A single tryptophan lies among the tyrosines and phenylalanines of the binding site on this target, a Tir chaperone family protein from Arsenophonus. These rings sit on β-strands, with polar and charged residues around them. The binder is a nanobody, and each chain is numbered sequentially as shown, without an antibody numbering scheme. Every structure and every effect on binding here is a computer prediction, not a measurement.

Target sequence: MHQLAIFHQKVSLLFNHIGLEPIEKTSKQEAFSLTIDNKFYFYLGLIDQFDWYIFTDLGHVNELTQKNITILSLLHFNNLTQLRWQPIAALNEEQHLILWVKLPLYEINTYEIIDTFELLLEKSEQCVAEK

Starting nanobody: QVQLVESGGGLVQPGGRLRLSCAASGFNGSAFFMQWYRQSPGTERELVAAINGFIGSKDYGDSVKGRFTISRDNAKTTVYLEMNSLKPEDTATYYCSAIEGPKAYWGRGTQVTVSS

A model of the two together, with the target as the first chain:
């Protein structure tokens, strides 16, 4: 019950960072989305009393750069890092490139949430860069 | 210009079955999280069912657990509500809902009437 209120608080902090209005007090929604530059779409959702997530769908892997190079880049992307909340690159059942991170509801501060989102955005921009 | 179009409502006898459909279009990304709500005149909208296509979870309102089933097609453009063992108290307008930004978007609704 109160995990929904905490989730809404965490989402509202991120929305405020990017200039969006906070979640309405009466909301019972367990999922939200946000859009950056009318190009990148991020989805946020509550998992359970412990965790929530942020993910983006970057489209079919065949529509990105060369397939074999893209697959190798995904493996490099997922190398272990020192990040507490490391983003993960994956392919879904429809062979779309998904970037996601799982986050705790507790023991994560505003700066960590914003830094994690900015990293997801940076990686998303790198994956779809043309030229 | 998110669009949600419900269909499949109608008049049915108590104990009957219906399948509602919701076609989603106009989202800039994926409609991965979709919900069914219902509303009777003079009441607030209530959650009936929700499906999360990313984590694969489904949630139901207490009054419909065990009788209703939410599902979606693999193309993730249509969500369904299978309604079994219908009761007169299930009479309502059923709305499909999906998220864009901080707000939910709604279809126009489809009427379900459970009566003799």
């Amino acid at each position: 019950m109160h995990q929904l209120a905490i989730f809404h608080q965490k989402v509202s902090l991120l929305f405020n960072h990017i200039g969006l209005e906070p979640i309405e007090k009466t909301s019972k929604q367990e999922a939200f989305s946000l859009t950056i530059d009318n190009k990148f779409y991020f989805y946020l959702g509550l998992i359970d009393q412990f965790d929530w997530y942020i993910f983006t769908d970057l489209g079919h892997v065949n529509e990105l750069t060369q397939k074999n190079i893209t697959i190798l880049s995904l493996l490099h992307f997922n190398n272990l890092t020192q990040l507490r909340w490391q983003p993960i690159a994956a392919l879904n059942e429809e062979q779309h490139l998904i970037l996601w991170v799982k986050l705790p509801l507790y023991e994560i501060n505003t700066y960590e949430i914003i830094d994690t989102f900015e990293l997801l955005l940076e990686k998303s921009e790198q994956c779809v860069a043309e030229k | 210009q998110v669009q949600l179009v419900e269909s499949g409502g109608g008049l049915v006898q108590p104990g009957g079955r219906l399948r509602l459909s919701c076609a989603a279009s106009g989202f800039n990304g994926s409609a991965f999280f979709m919900q069914w709500y219902r509303q009777s005149p003079g009441t607030e909208r209530e959650l009936v069912a929700a499906i999360n296509g990313f984590i694969g979870s489904k949630d139901y309102g207490d009054s419909v657990k065990g009788r209703f089933t939410i599902s979606r097609d693999n193309a993730k453009t249509t969500v369904y509500l299978e309604m079994n063992s219908l009761k007169p108290e299930d009479t309502a307008t059923y709305y499909c809902s999906a998220i864009e930004g901080p707000k939910a978007y709604w279809g126009r609704g489809t009427q379900v009437t459970v009566s003799s």

In the starting model, the nanobody's CDR1 and CDR2 loops cover target Tyr43, Tyr53, Phe55 and Trp100, while CDR3 pairs with the backbone of target Ser33. Each mutant is made from, and compared with, the best design so far, called the working design.

## Mutant 1

Q: What does F33V/G101E, in CDR1 and CDR3, do to the starting design?

A: It ranks far worse and is dropped. Binder Phe33 normally rests on target Ala31, and the backbone of binder Gly101 hydrogen-bonds to target Ser33. The mutant cannot be placed reliably on the target, so there are no new contacts to show which mutation is responsible.

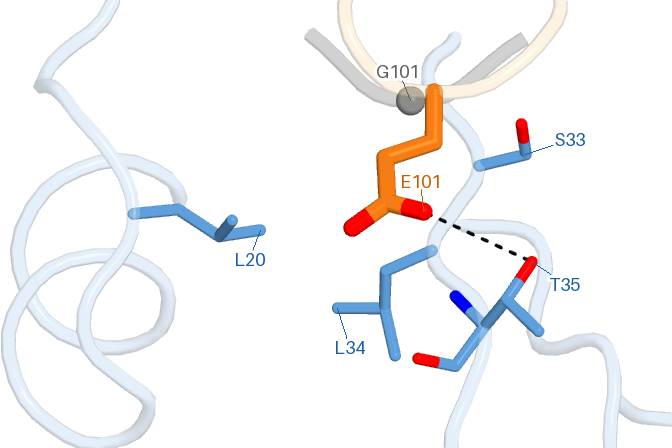
G101E near target Leu20, Ser33, Leu34 and Thr35, with the old side chain gray, the new one orange and target residues blue. Throughout, dashed lines are the polar contacts of just the one model drawn; the text follows the consensus of the predictions, so the two can differ.

## Mutant 2

Q: How does S30V/A104P, in the same loops, fare?

A: It ranks better and becomes the working design. Binder Val30 keeps serine's backbone hydrogen bond to target Tyr43 and adds packing against target Tyr43 and Asp57. Binder Pro104 settles against target Gln29, which alanine only grazed. A little more nonpolar surface probably improves the fit, though the mutations' contributions cannot be separated.

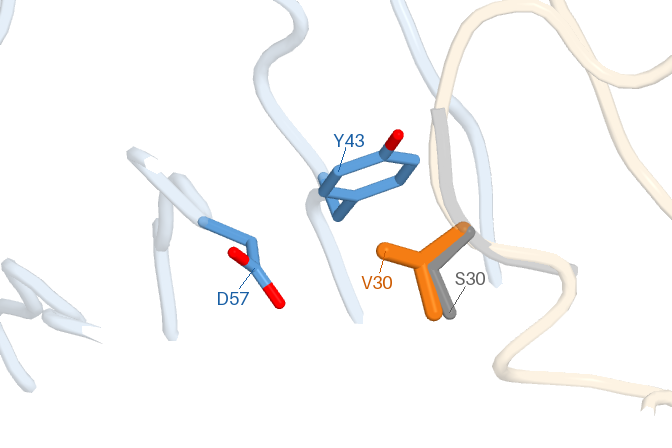
S30V beside target Tyr43 and Asp57.

## Mutant 3

Q: What follows from N28V in CDR1?

A: Predicted binding is about the same, and the working design keeps Asn28. Both side chains lie against target Tyr41, which suggests that this contact does not depend on the amide.

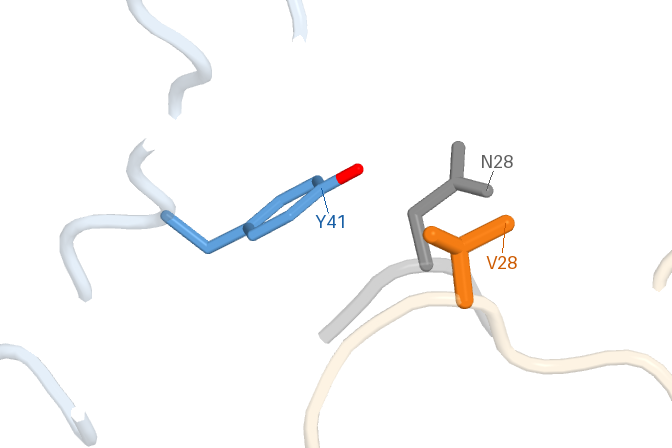
N28V next to target Tyr41.

## Mutant 4

Q: How does the calculation treat V30H/F54M, in CDR1 and CDR2?

A: It is strongly disfavored. The mutations replace binder Val30, against target Tyr43 and Asp57, and binder Phe54, among target Tyr53, Phe55 and Trp100. No dependable complex emerges. Histidine may crowd its site, or flexible methionine may be a poor substitute for a flat ring.

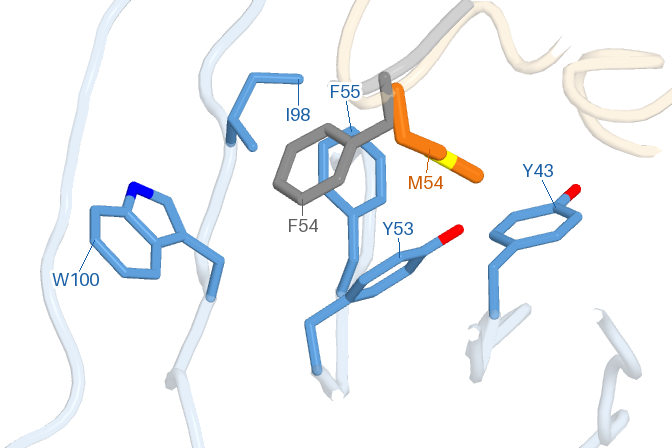
F54M with target Tyr43, Tyr53, Phe55, Ile98 and Trp100.

## Mutant 5

Q: What is expected of F54W/E100Q, in CDR2 and CDR3?

A: It is expected to be a much weaker binder. Binder Trp54 retains phenylalanine's partners and also reaches target Ile98, while binder residue 100 only brushes target Ser33 in either form. However, binder Val30 loses its packing with target Tyr43, and binder Phe32 leaves target Ala31 and Tyr53. The larger ring may gain its contact by displacing CDR1.

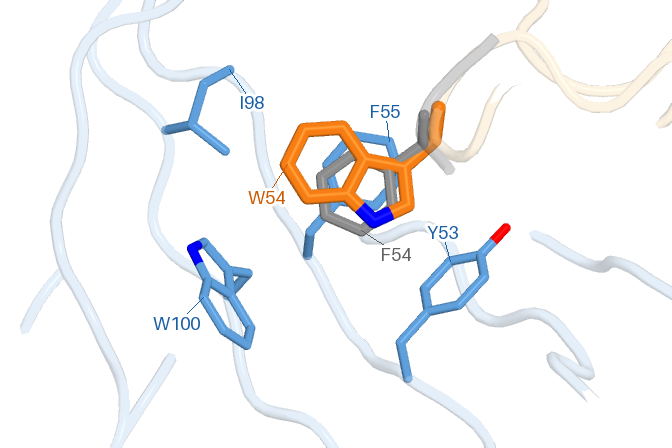
F54W among target Tyr53, Phe55, Ile98 and Trp100.

## Mutant 6

Q: Where does N28A/I55F, in CDR1 and CDR2, rank?

A: It ranks worse than the working design. Binder Ala28 stays against target Tyr41 and adds a backbone hydrogen bond to it. Binder Phe55 keeps isoleucine's contact with target Tyr53 but not with target Ile47. Elsewhere, binder Phe33 gains target Tyr43 and Tyr53, while binder Val30 and Phe32 lose packing. These mixed changes give no clear cause.

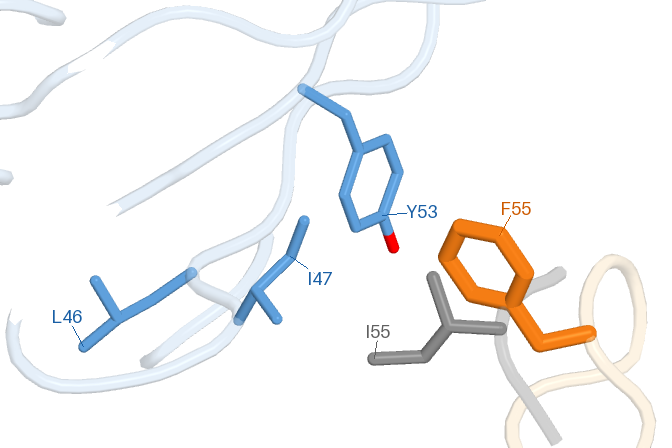
I55F near target Leu46, Ile47 and Tyr53.

## Mutant 7

Q: What happens with V30S/G101Y, in CDR1 and CDR3?

A: The mutant is predicted to bind more weakly. Binder Ser30 merely skims target Tyr43, without valine's packing or backbone hydrogen bond. Binder Tyr101 reaches target Phe15 and Leu20 and bonds to the backbone of target Glu21, but gives up glycine's bonds to target Ser33. Binder Phe32 and Pro102 also lose packing, and the new contacts apparently fail to compensate.

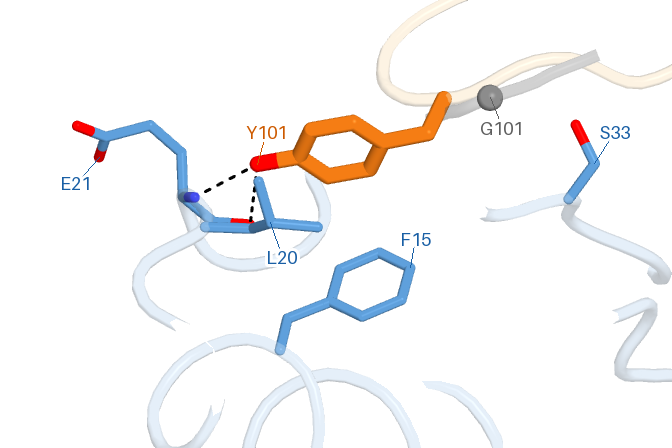
G101Y with target Phe15, Leu20, Glu21 and Ser33.

## Mutant 8

Q: How does F32L/F54G, in CDR1 and CDR2, compare?

A: It ranks far worse. Binder Phe32 contacts target Ala31, Tyr43, Tyr53 and Phe55, and together with binder Phe54 it covers the aromatic patch. The mutant has no trustworthy placement. Removing both rings plausibly strips out the hydrophobic core of the interface, and glycine may also loosen CDR2.

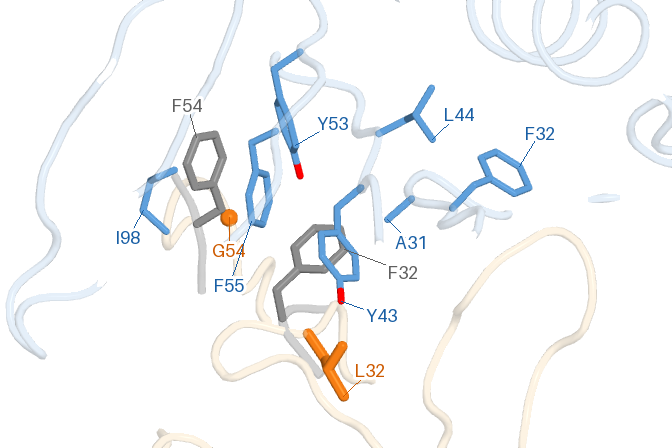
F32L/F54G laid onto the working design's pose, with target Ala31, Tyr43, Tyr53 and Phe55 among the residues drawn.

## Mutant 9

Q: What is the effect of P104N in CDR3?

A: The calculation disfavors it. Binder Asn104 hardly reaches target Gln29, where proline sat closely. Farther away, binder Val30 loses packing with target Tyr43 and Asp57, and binder Ile55 with target Ile47. Proline's rigidity may therefore help seat the nanobody as a whole.

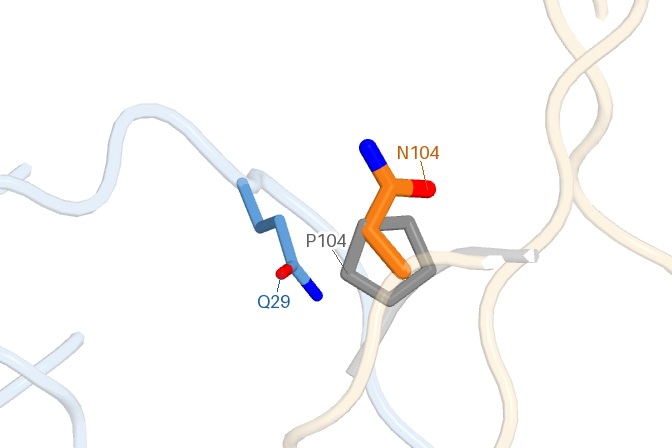
P104N beside target Gln29.

## Mutant 10

Q: How does F33A in CDR1 turn out?

A: Weaker binding is predicted. Binder Ala33 scarcely meets target Ala31, against which the phenyl ring rested, and binder Pro102 loses target Phe15. A methyl group seems too small to fill this space.

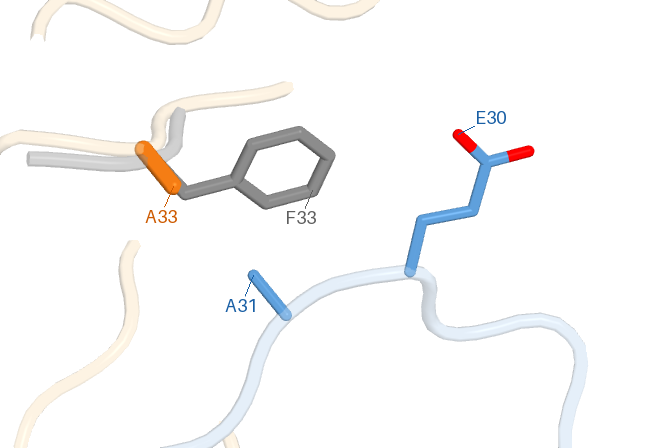
F33A near target Glu30 and Ala31.

## Mutant 11

Q: What does F32Y in CDR1 do?

A: It is predicted to bind more tightly and is carried forward. Binder Tyr32 keeps target Tyr43 and Phe55, leaves target Ala31 and Tyr53, and now both touches and hydrogen-bonds to target Asp57. Binder Phe33 gains target Tyr43 and Tyr53, although binder Val30 and Ile55 lose some packing. Tyrosine probably suits this spot because its ring matches the aromatic surface while its hydroxyl can donate a hydrogen bond to the adjacent carboxylate.

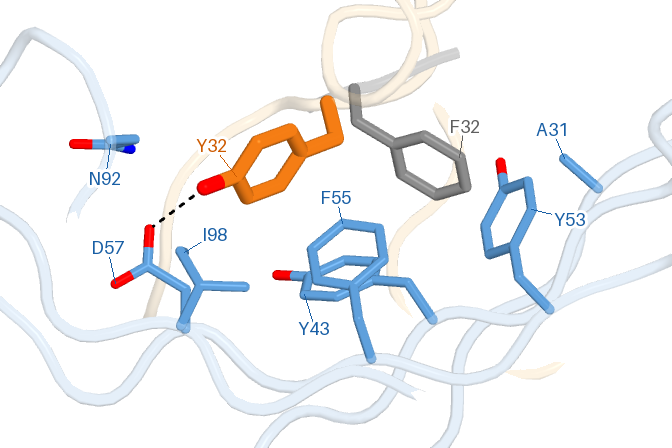
F32Y with target residues including Tyr43, Phe55, Asp57 and Asn92.

## Mutant 12

Q: How does Y32W/P102L, in CDR1 and CDR3, rank?

A: It ranks far worse. Binder Trp32 keeps tyrosine's packing and adds target Ile98, and binder Leu102 adds target Leu20 to proline's contact with target Phe15. Yet the hydrogen bond to target Asp57 disappears, as does the one between binder Val30's backbone and target Tyr43. Extra hydrophobic contact appears to be a poor exchange for these bonds.

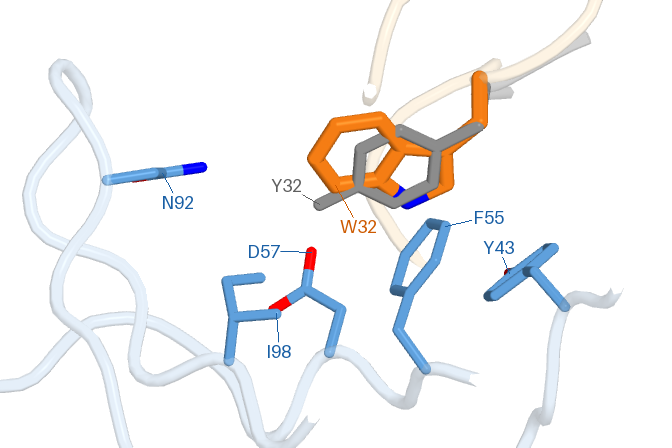
Y32W among target Tyr43, Phe55, Asp57, Asn92 and Ile98.

## Mutant 13

Q: What is predicted for F33Y/F54S, in CDR1 and CDR2?

A: A weaker binder is expected. Binder Tyr33 keeps target Ala31 but trades target Tyr43 and Tyr53 for Glu30. Binder Ser54 stays against target Tyr53 and Phe55, hydrogen-bonding to the former, but cannot reach target Trp100. Binder Ile99 also moves from target Ala31 to Gln29. Reduced coverage of the target's rings is a likely cause.

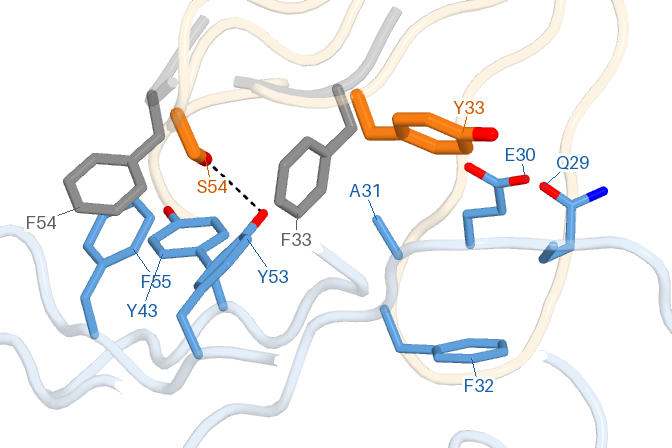
F33Y/F54S with target residues including Glu30, Ala31, Tyr43, Tyr53 and Phe55.

## Mutant 14

Q: What comes of F33M/G101H, in CDR1 and CDR3?

A: This pair is disfavored by the calculation. Binder Met33 keeps phenylalanine's partners. Binder His101 retains backbone pairing with target Ser33, bonds to the backbone of target Glu21 and meets target Phe15, Leu20 and Ile23. The nanobody shifts, its Ile99 and Glu100 gaining hydrogen bonds to target Ser33 while its Pro102 leaves target Phe15. The contacts, mostly gains, do not explain the outcome.

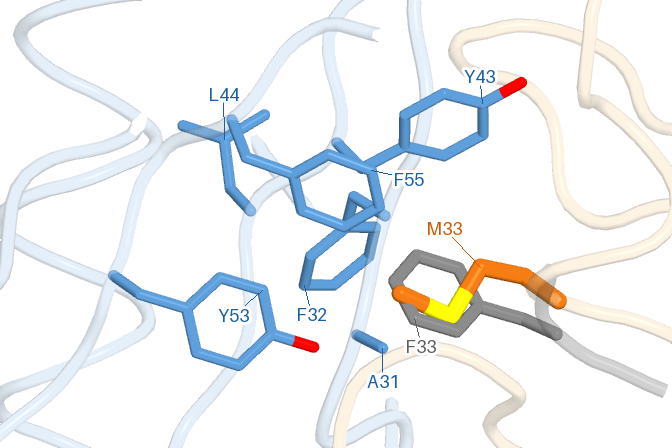
F33M near target Ala31, Phe32, Tyr43, Leu44, Tyr53 and Phe55.

## Mutant 15

Q: How does Y32L/F54W, in CDR1 and CDR2, fare?

A: It is predicted to bind far more weakly, and its position on the target is uncertain. Leucine lacks both the ring that binder Tyr32 sets against target Tyr43 and Phe55 and the hydroxyl it offers target Asp57. Tryptophan may also overfill the space that binder Phe54 occupies beside target Trp100.

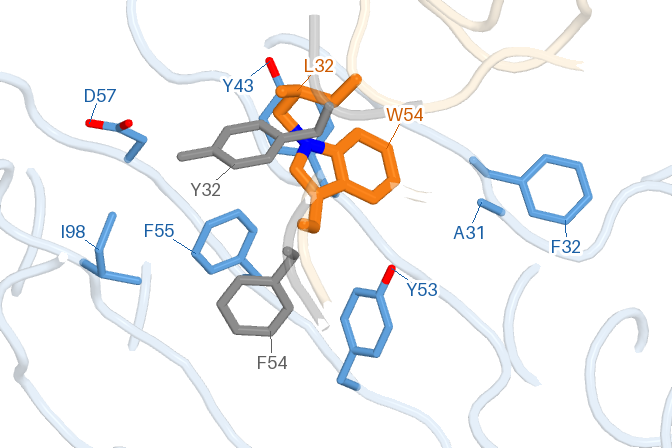
Y32L/F54W with target residues including Tyr43, Tyr53, Phe55, Asp57 and Ile98.

## Mutant 16

Q: What is the result of G29R/E100N, in CDR1 and CDR3?

A: The calculation favors it, and it becomes the working design. Binder Gly29 only grazed target Tyr43, whereas Arg29 lies along target Tyr41, Asp57 and Gly59, forming a salt bridge with that aspartate and a hydrogen bond to its backbone. Binder Asn100, like the glutamate before it, makes little contact. Binder Val30 exchanges its bond to target Tyr43 for packing against target Glu94. Arginine's contacts offer a plausible reason, but removing a negative charge near an acidic site could also help.

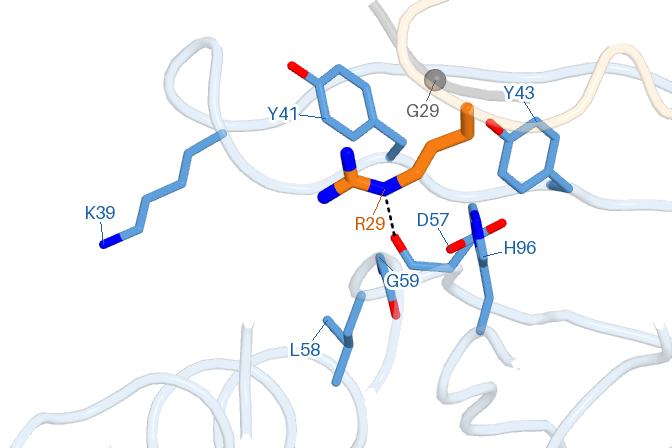
G29R with target residues including Tyr41, Tyr43, Asp57 and Gly59.

## Mutant 17

Q: Where does R29K in CDR1 rank?

A: It ranks far worse. Binder Lys29 touches target Asp57, Leu58, Gly59 and His96, but lacks arginine's salt bridge, hydrogen bond and contact with target Tyr41. Binder Val30 also loses target Glu94. Positive charge alone seems insufficient: arginine's broad guanidinium group can engage a carboxylate and a backbone carbonyl together more readily than lysine's amine can.

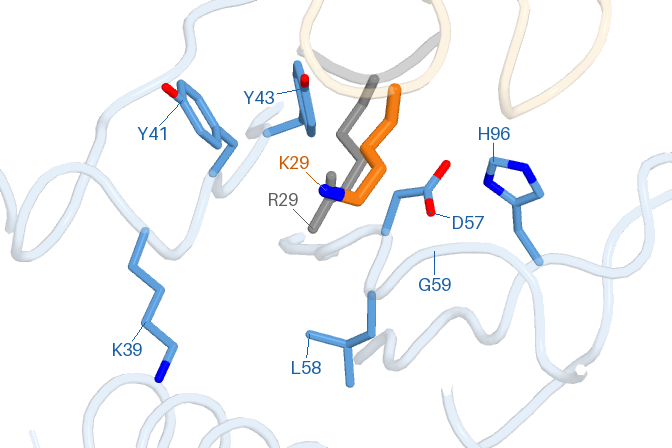
R29K with target residues including Tyr41, Asp57, Leu58, Gly59 and His96.

## Mutant 18

Q: What does R29F do at the same position?

A: Much weaker binding is expected, so the working design keeps Arg29. The mutant yields no reliable arrangement with the target. A phenyl ring can form neither the salt bridge nor the hydrogen bond to target Asp57, which supports the inference drawn from lysine.

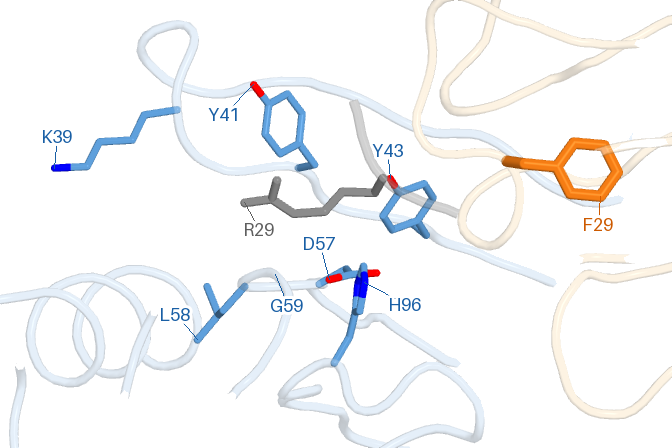
R29F laid onto the working design's pose, near target Tyr41, Asp57, Gly59 and His96.

## What the target wants

The best design overall is mutant 16, which carries G29R/S30V/F32Y/E100N/A104P and ranks far better than the start.

Final nanobody: QVQLVESGGGLVQPGGRLRLSCAASGFNRVAYFMQWYRQSPGTERELVAAINGFIGSKDYGDSVKGRFTISRDNAKTTVYLEMNSLKPEDTATYYCSAINGPKPYWGRGTQVTVSS

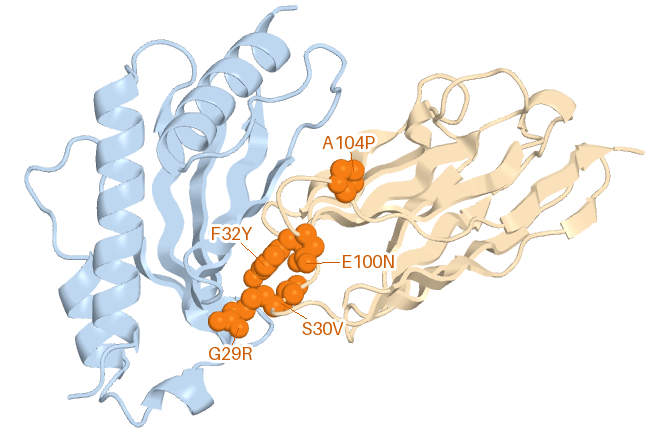
The whole final complex, with the target pale blue, the binder pale orange and side chains that differ from the start as orange spheres.

The predictions favor a binder that covers the aromatic strands and gives target Asp57 well-matched polar partners. In the confidently modelled final complex, those partners are binder Arg29 and Tyr32, the latter also bonding to target Asn92. Phenylalanine is favored at binder position 33, against target Ala31, Tyr43 and Tyr53, and at binder position 54, against target Tyr53, Phe55, Ile98 and Trp100.

Around this core, the calculation prefers binder Pro104 and keeps Gly101, whose backbone bonds to target Ser33. Binder position 28 accepts asparagine or valine. Binder Asn52 hydrogen-bonds to target Tyr53, and framework Lys76 forms salt bridges with target Glu93 and Glu94, but neither is tested by mutation.

In the binder, the predictions argue against lysine or phenylalanine at 29, alanine at 33 and asparagine at 104. They also disfavor leucine or tryptophan at 32 and every replacement tried at 54 and 101, although that evidence comes only from paired mutations. Larger side chains often add contacts without improving predicted binding, so the better guide is whether a mutation preserves the ring packing and the bonds to target Asp57.